# Minibinder design against a Rhodospirillales anti-sigma-factor antagonist

The target is an anti-sigma-factor antagonist from Rhodospirillales.

Target sequence: MECTSQAIGGDLIFTLSGRMTFKDHKQFRNVLQDVSKNVYQRAIFDLNRLEFIDSFGVGMLLIVKDAAETRSKSVVLRKPQGQVEHMVQIAKLAKLFTVE

Starting binder sequence: MSERSRRKIERSVARTQEALAAAIQEDGGGPELTPELKERVGAILYRAADDVEEALRGEPGLDVDFLLRMARALRKAVRDIKAQ

Structure prediction before any mutation:
């Protein structure tokens, strides 16, 4: 998994690419740290270039969502494609994530 | 984290993913989950939280602490679904 971040206005934007699975949990701890410590109003996960996610990957996004909401900040998932869109669908229907 | 604990988590991921896929196949395409599907999704997520905690019982480390946050996040997600 490749992950870069950029702050634009009140948005902290994480751009994800490649494959997001259990193997990425150590790298994703850095994302959690950023969400827990930085100044922002919304944390955005741009999924446009993400090629694959498993249920563990969705669970990692839930960890970050919980951390952001504990600080009264919101999380948005952007532009899931293909397999990733399919994996996110039940979380969207359950209203666990805002998807744009 | 031990290899045994990793394998337990990977098996839980596979089971959870399969169960969620089956649940969405039964969905009628509406804008929300039916109450029956909410109950099924909740049970699946709660079991996944139990699996993670069981797999990591007694394991030390920062990666274990991060993974145990997943169990908490999953149980919160179940509460959020039920509150709808």
């Amino acid at each position: 998994m490749e992950c870069t971040s950029q702050a634009i206005g009140g948005d902290l934007i994480f751009t994800l690419s490649g494959r997001m699975t259990f193997k990425d949990h150590k790298q994703f701890r850095n994302v959690l740290q950023d969400v827990s410590k930085n100044v922002y109003q919304r944390a955005i996960f741009d999924l446009n270039r993400l090629e694959f996610i498993d249920s563990f990957g969705v669970g990692m996004l839930l960890i970050v969502k919980d951390a952001a909401e504990t600080r009264s900040k919101s999380v948005v998932l952007r532009k899931p494609q293909g397999q990733v869109e399919h994996m996110v669908q039940i979380a969207k229907l359950a209203k666990l994530f805002t998807v744009e | 984290m031990s290899e045994r604990s990793r394998r337990k988590i990977e098996r839980s991921v596979a089971r959870t993913q399969e169960a969620l896929a089956a649940a969405i196949q039964e969905d009628g395409g509406g804008p929300e989950l039916t109450p029956e599907l909410k109950e099924r999704v909740g049970a699946i997520l709660y079991r996944a939280a139990d699996d993670v905690e069981e797999a990591l019982r007694g394991e030390p480390g920062l990666d274990v602490d991060f993974l145990l946050r997943m169990a908490r996040a999953l149980r919160k997600a179940v509460r959020d679904i039920k509150a709808q």

All structures here are computed models, and every binding outcome is a prediction drawn from them rather than a measurement.

## 1. M1->F, L20->M and L62->F

In the starting binder, M1 rests on target F22, L20 lies against target I90, and L62 only grazes target R29. This variant is predicted to bind more weakly than its parent, the starting design.

F1 and M20 keep the same partners, and F62 settles against R29. Binder D63 gains a salt bridge to target K26, but binder Q17 loses its hydrogen bond to the target S55 backbone and binder R69 leaves target I63. Those losses may outweigh the gains, though no single substitution can be blamed.

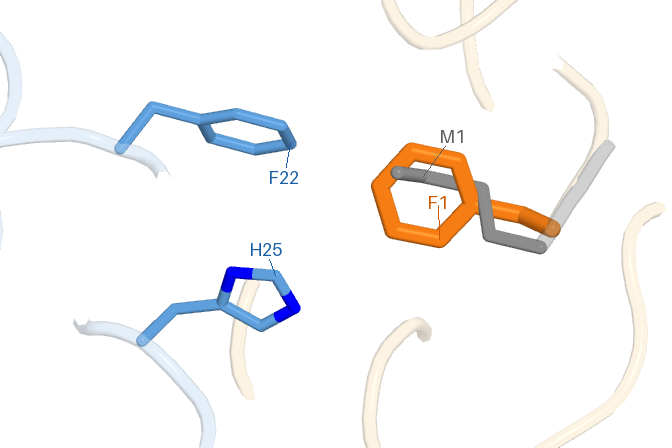
M1->F near target F22 and H25, with the old side chain gray, the new one orange and target residues blue. Throughout, dashed lines are the polar contacts of just the one model drawn; some don't hold up in repeat predictions, and the text doesn't count them.

## 2. E10->M and L67->E

Binder E10 only brushes target F22, while L67 sits against target F22, H25 and F56. The pair probably impairs predicted binding severely.

The model cannot place this binder reliably. A likely cause is the cost of burying a carboxylate among aromatic rings, although E10->M may contribute.

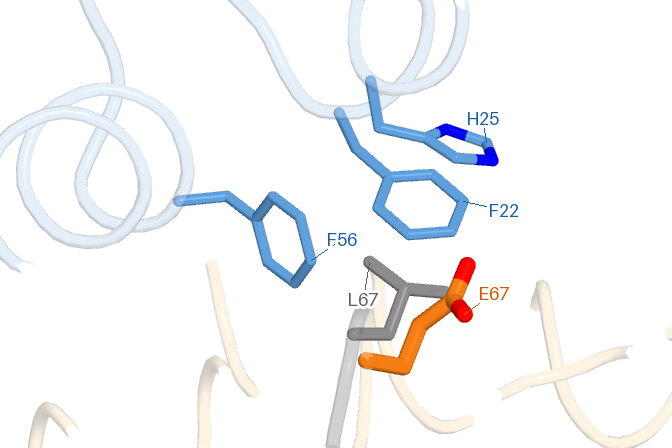
L67->E beside target F22, H25 and F56.

## 3. E32->W

Binder E32, in a loop, lies along target K95 and forms a salt bridge with it. After E32->W, the binder is expected to lose affinity relative to the parent.

The tryptophan touches K95 and adds target L93, but it cannot pair with the lysine's charge. The extra nonpolar contact apparently fails to repay the lost salt bridge.

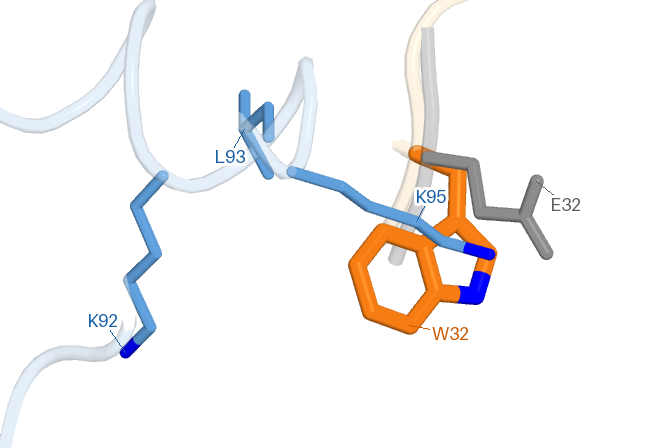
E32->W with target K92, L93 and K95.

## 4. L67->S and K76->N

Both positions are in binder helix 3. L67 covers the target's aromatic patch, and K76 pairs with target E69 while sitting close to the like charge of target K65. With both substitutions in place, modeled binding is far weaker than for the parent.

No dependable complex emerges. Serine gives up most of leucine's nonpolar surface, and asparagine removes a salt bridge. Both polar replacements at position 67 accompany large losses, suggesting that the patch needs hydrophobic cover, though neither comes alone.

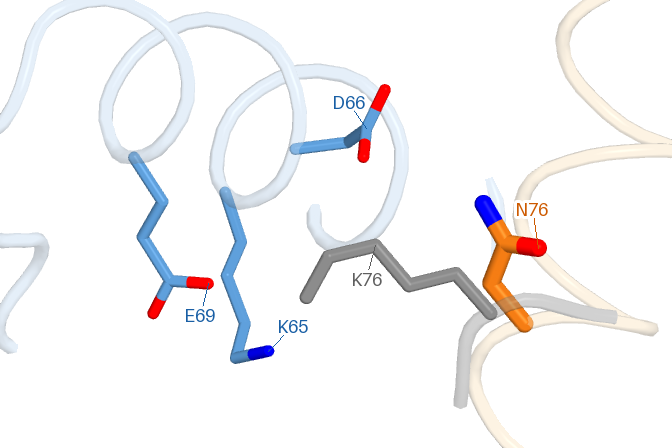
K76->N near target K65, D66 and E69.

## 5. V13->R, L20->F and K76->Q

Binder V13 nestles against target D54 and F56, with a backbone hydrogen bond to S55. Binder L20 touches target I90, and K76 pairs with target E69. The modeled interface after these substitutions is plausibly much less stable.

The binder's placement is too uncertain for contacts to be read. Arginine and phenylalanine may crowd helix 1 away from the target, while glutamine gives up the charge at 76.

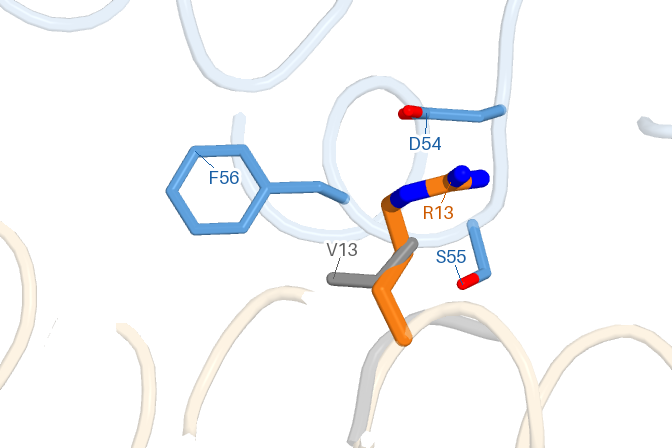
V13->R, overlaid on the parent's pose, with target D54, S55 and F56.

## 6. Q17->E, D27->L and K76->R

Binder Q17 contacts target D54, S55 and M87 and hydrogen-bonds to the S55 backbone. Binder D27 skims target L93, and K76 pairs with target E69. In the predictions, this variant looks like a better binder than the parent, and it becomes the new parent.

E17 leaves M87 but keeps the backbone bond and adds another hydrogen bond to S55. R76 lies against target D66 and forms a salt bridge there, while L27 finds no consistent partner. Binder V13 loses its bond to S55, and binder I24 leaves target Q89. The new polar pairings may explain the gain, but the three substitutions cannot be separated.

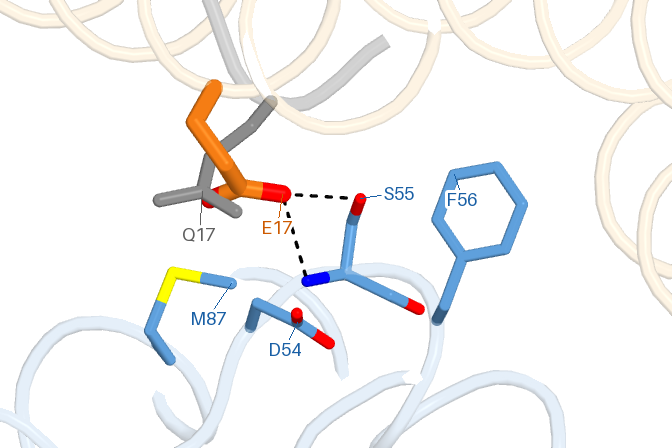
Q17->E among target D54, S55, F56 and M87.

## 7. E17->R, F66->E and M70->F

Binder E17 hydrogen-bonds to target S55. Binder F66 is surrounded by target H25, F28, R29, L32, M60 and I63, and M70 meets target F56, G59 and I63. This variant is predicted to bind far more weakly than the parent.

The model settles on no trustworthy arrangement, and each substitution is suspect. Glutamate puts charge in a largely hydrophobic pocket, phenylalanine may fit poorly where flexible methionine sat, and arginine cannot accept hydrogen bonds as glutamate does.

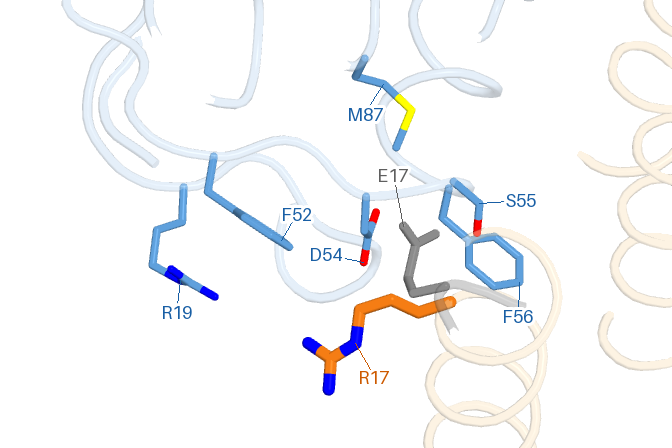
E17->R near target D54, S55, F56 and M87.

## 8. E10->F, E17->R and Q84->W

In this parent, binder E10 rests on target F22 and E17 bonds to target S55. The terminal Q84 touches target A94 and K95 and hydrogen-bonds to the A94 backbone. Together, the substitutions probably cause a large drop in predicted binding.

Again the binding geometry is unresolved. Both variants containing R17 fare badly, which fits a need for a hydrogen-bond acceptor there, though the two new aromatic rings could also be responsible.

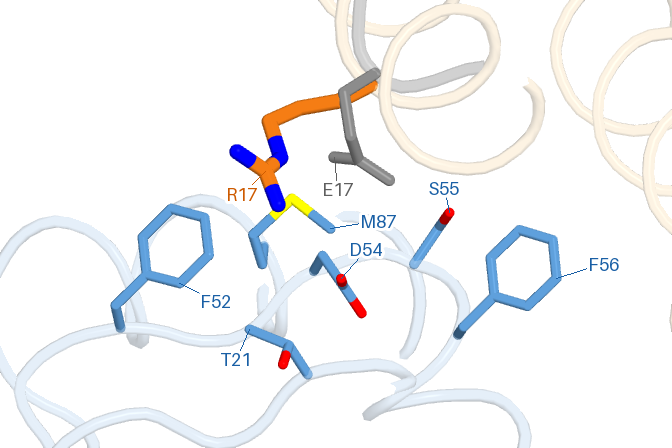
E17->R, overlaid on the parent's pose, with target F52, D54, S55 and F56.

## 9. G30->A and L62->E

Binder G30, in the loop after helix 1, grazes target L93, and binder L62 grazes target R29. After these substitutions, the binder is expected to gain affinity over the parent, and both carry forward.

Each new residue still makes only marginal contact. Elsewhere, binder V13 regains its bond to target S55, binder T16 meets S55, and binder L27 reaches target L93. Alanine may steady the loop, and glutamate may benefit from R29's positive charge, although no salt bridge appears.

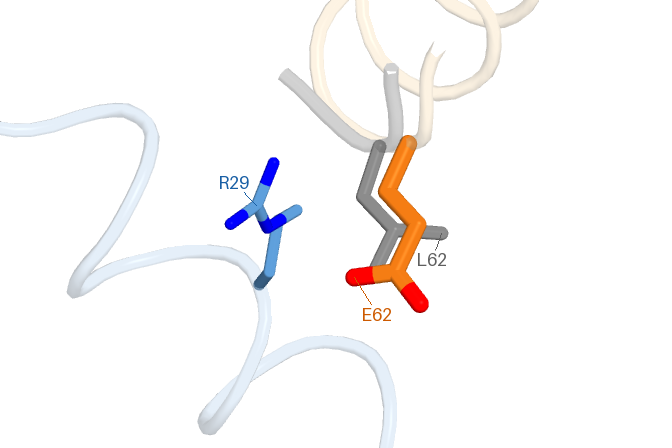
L62->E beside target R29.

## 10. E62->D

Binder E62 lies at the edge of the interface, just within reach of target R29. With E62->D in place, computed binding is about the same as for the parent, which is retained.

D62 makes a backbone hydrogen bond to R29 without evident benefit. The position seems to accept either acidic side chain.

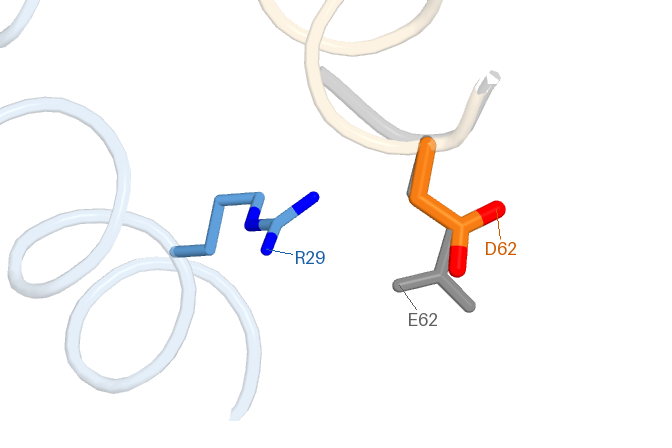
E62->D beside target R29.

## 11. R6->I

Binder R6, early in helix 1, leans on target F22. The modeled interface after R6->I is plausibly as stable as before, so the parent stays.

Isoleucine scarcely reaches F22. At target S55, binder E17 gains a hydrogen bond as V13 loses one, and binder D63 picks up target K26. Either these changes balance, or the R6 contact contributes little.

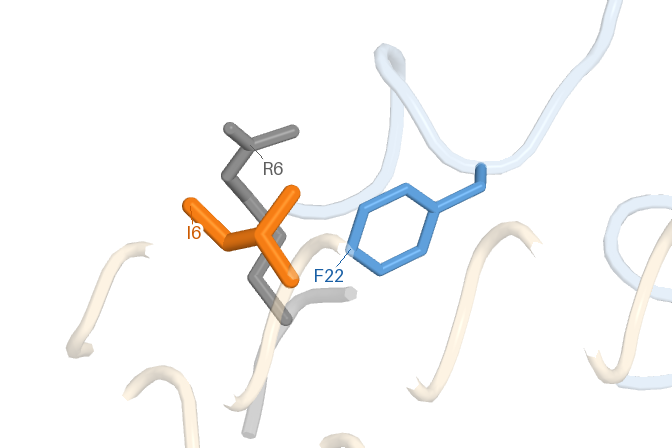
R6->I next to target F22.

## 12. R6->W, I24->Y and A77->E

Binder R6 touches target F22, I24 fits against target M87 and I90, and A77 faces target L96. In the predictions, this variant looks like a much worse binder than the parent.

The binder shifts on the target. W6 contacts F22 and H25, Y24 trades its hydrophobic partners for target H86, and E77 lies against target L62 and L96. Binder V13 and T16 lose their interactions with target S55. An oversized ring at 24 and a charge against two leucines are both plausible causes.

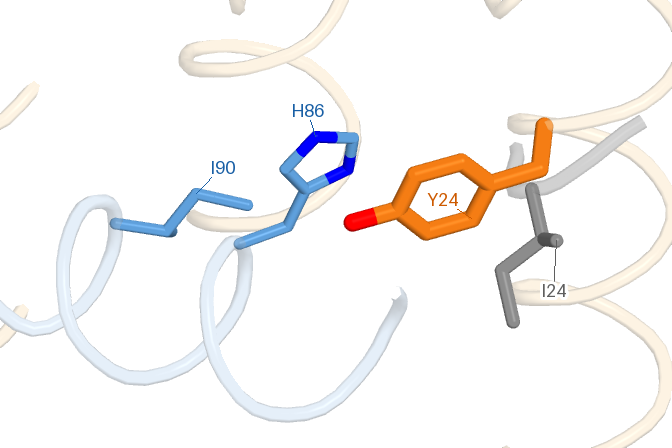
I24->Y with target H86 and I90, the parent overlaid on the variant's pose.

## 13. P31->L

Binder P31 is a loop residue in glancing contact with target L93. This variant is predicted to bind about as strongly as the parent, and the substitution is not kept.

Leucine engages L93 no more than proline does, which may explain the tolerance. Binder D63 gains salt bridges to target K26 and R29, yet these bring no net predicted improvement.

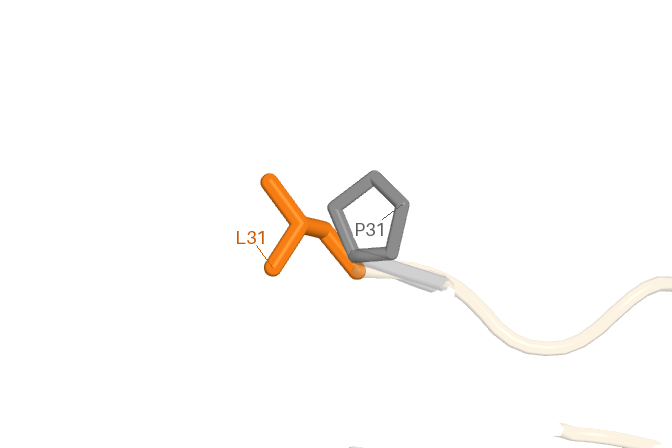
P31->L, with no target residue close enough to draw.

## 14. T16->S, A30->G and E62->P

Binder T16 sits against target S55, while A30 and E62 lightly touch target L93 and R29, respectively. The combination probably weakens predicted binding a great deal.

S16 hydrogen-bonds to S55 and P62 contacts R29, but G30 has no regular partner. Binder R6, V13 and L27 lose interactions with target F22, S55 and L93, respectively, as other helix 1 contacts form. Proline may distort helix 3 and glycine may loosen the loop. The variant also undoes both substitutions from variant 9.

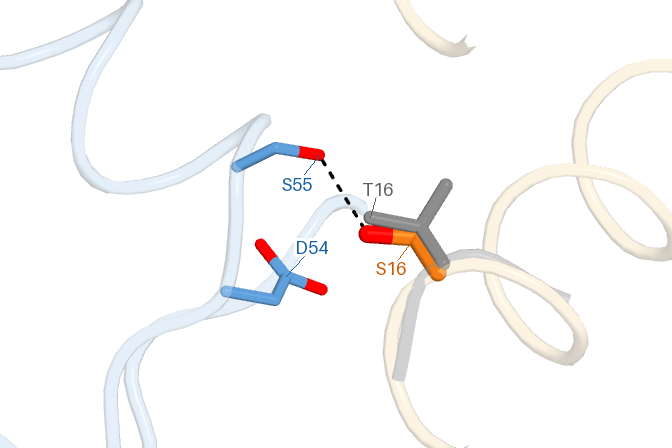
T16->S with target D54 and S55, the parent overlaid on the variant's pose.

## 15. L33->A

Binder L33 reaches from the loop to target L93 and A94. After L33->A, the binder is expected to show a large loss in affinity relative to the parent.

Alanine makes no lasting target contact. The effects extend into helix 1, where R6 leaves target F22 and V13 and T16 lose their hold on target S55, despite new contacts from binder L20 and V52. As this substitution stands alone, L33 appears to be a hydrophobic anchor that helps position the binder.

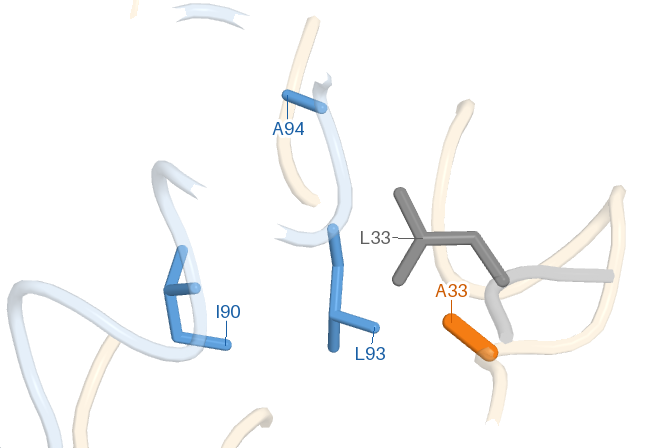
L33->A near target I90, L93 and A94.

## 16. G29->N

Binder G29, at the end of helix 1, has no consistent contact with the target. With G29->N in place, modeled binding is far stronger than for the parent, and the substitution is kept.

N29 has no regular target partner either, but the binder repositions. Its M1, R6 and I9 leave target F22, which V13 now contacts, while T16 moves onto target F56 and L20 onto S55. Asparagine may alter the turn out of the helix, but its own contacts do not explain the gain.

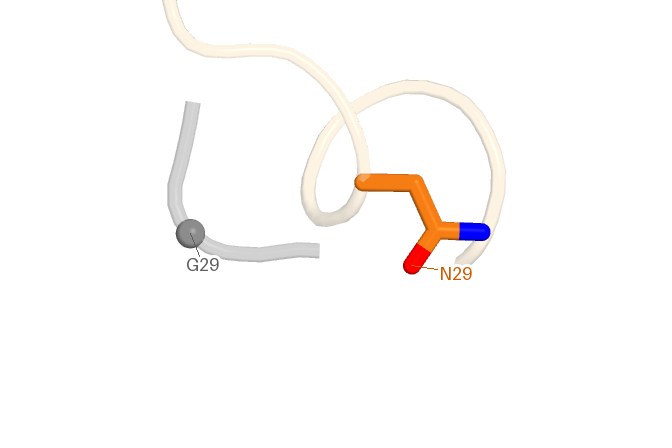
G29->N, the parent overlaid on the variant's pose, with no target residue close enough to draw.

## The resulting design

Variant 16 is the best overall, with a confidently modeled interface and much stronger predicted binding than the start. It carries Q17->E, D27->L, G29->N, G30->A, L62->E and K76->R.

Final binder sequence: MSERSRRKIERSVARTEEALAAAIQELGNAPELTPELKERVGAILYRAADDVEEALRGEPGEDVDFLLRMARALRRAVRDIKAQ

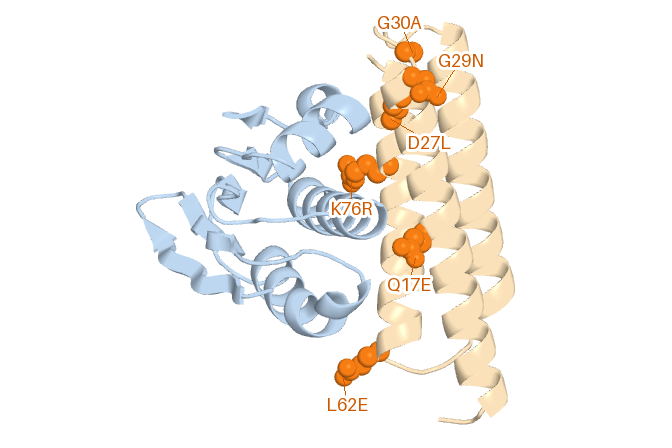
The final complex, with the target pale blue, the binder pale orange and side chains that differ from the start as orange spheres.

## What this target wants from a binder

The predictions favor hydrophobic side chains at the center of the interface. In the final model, binder F66 and M70 cover the surface around target F28, F56, M60 and I63, while small A73 and A77 fit against target L62. On helix 1, V13 meets target F22, L20 meets S55 and G59, and I24 sits among V58, M87, I90 and A91. Most of these preferences rest on contacts and combined substitutions rather than isolated tests.

At the edges, the models favor complementary charge: acidic binder residues at 62 and 63 for target R29, arginines at 72 and 76 for target D66, with R76 also reaching E69, and D80 for target K65. Binder E17 ends up near the like charge of target D54, so its earlier role may not survive the shift in pose.

The clearest single-substitution evidence lies in and beside the binder's first loop, where the predictions favor asparagine over glycine at 29 and, in the earlier pose, glutamate over tryptophan at 32 and leucine over alanine at 33. Combined substitutions also argue against polar residues at 66 and 67, bulky ones at 13 and 24, arginine at 17, glutamate at 77 and proline at 62.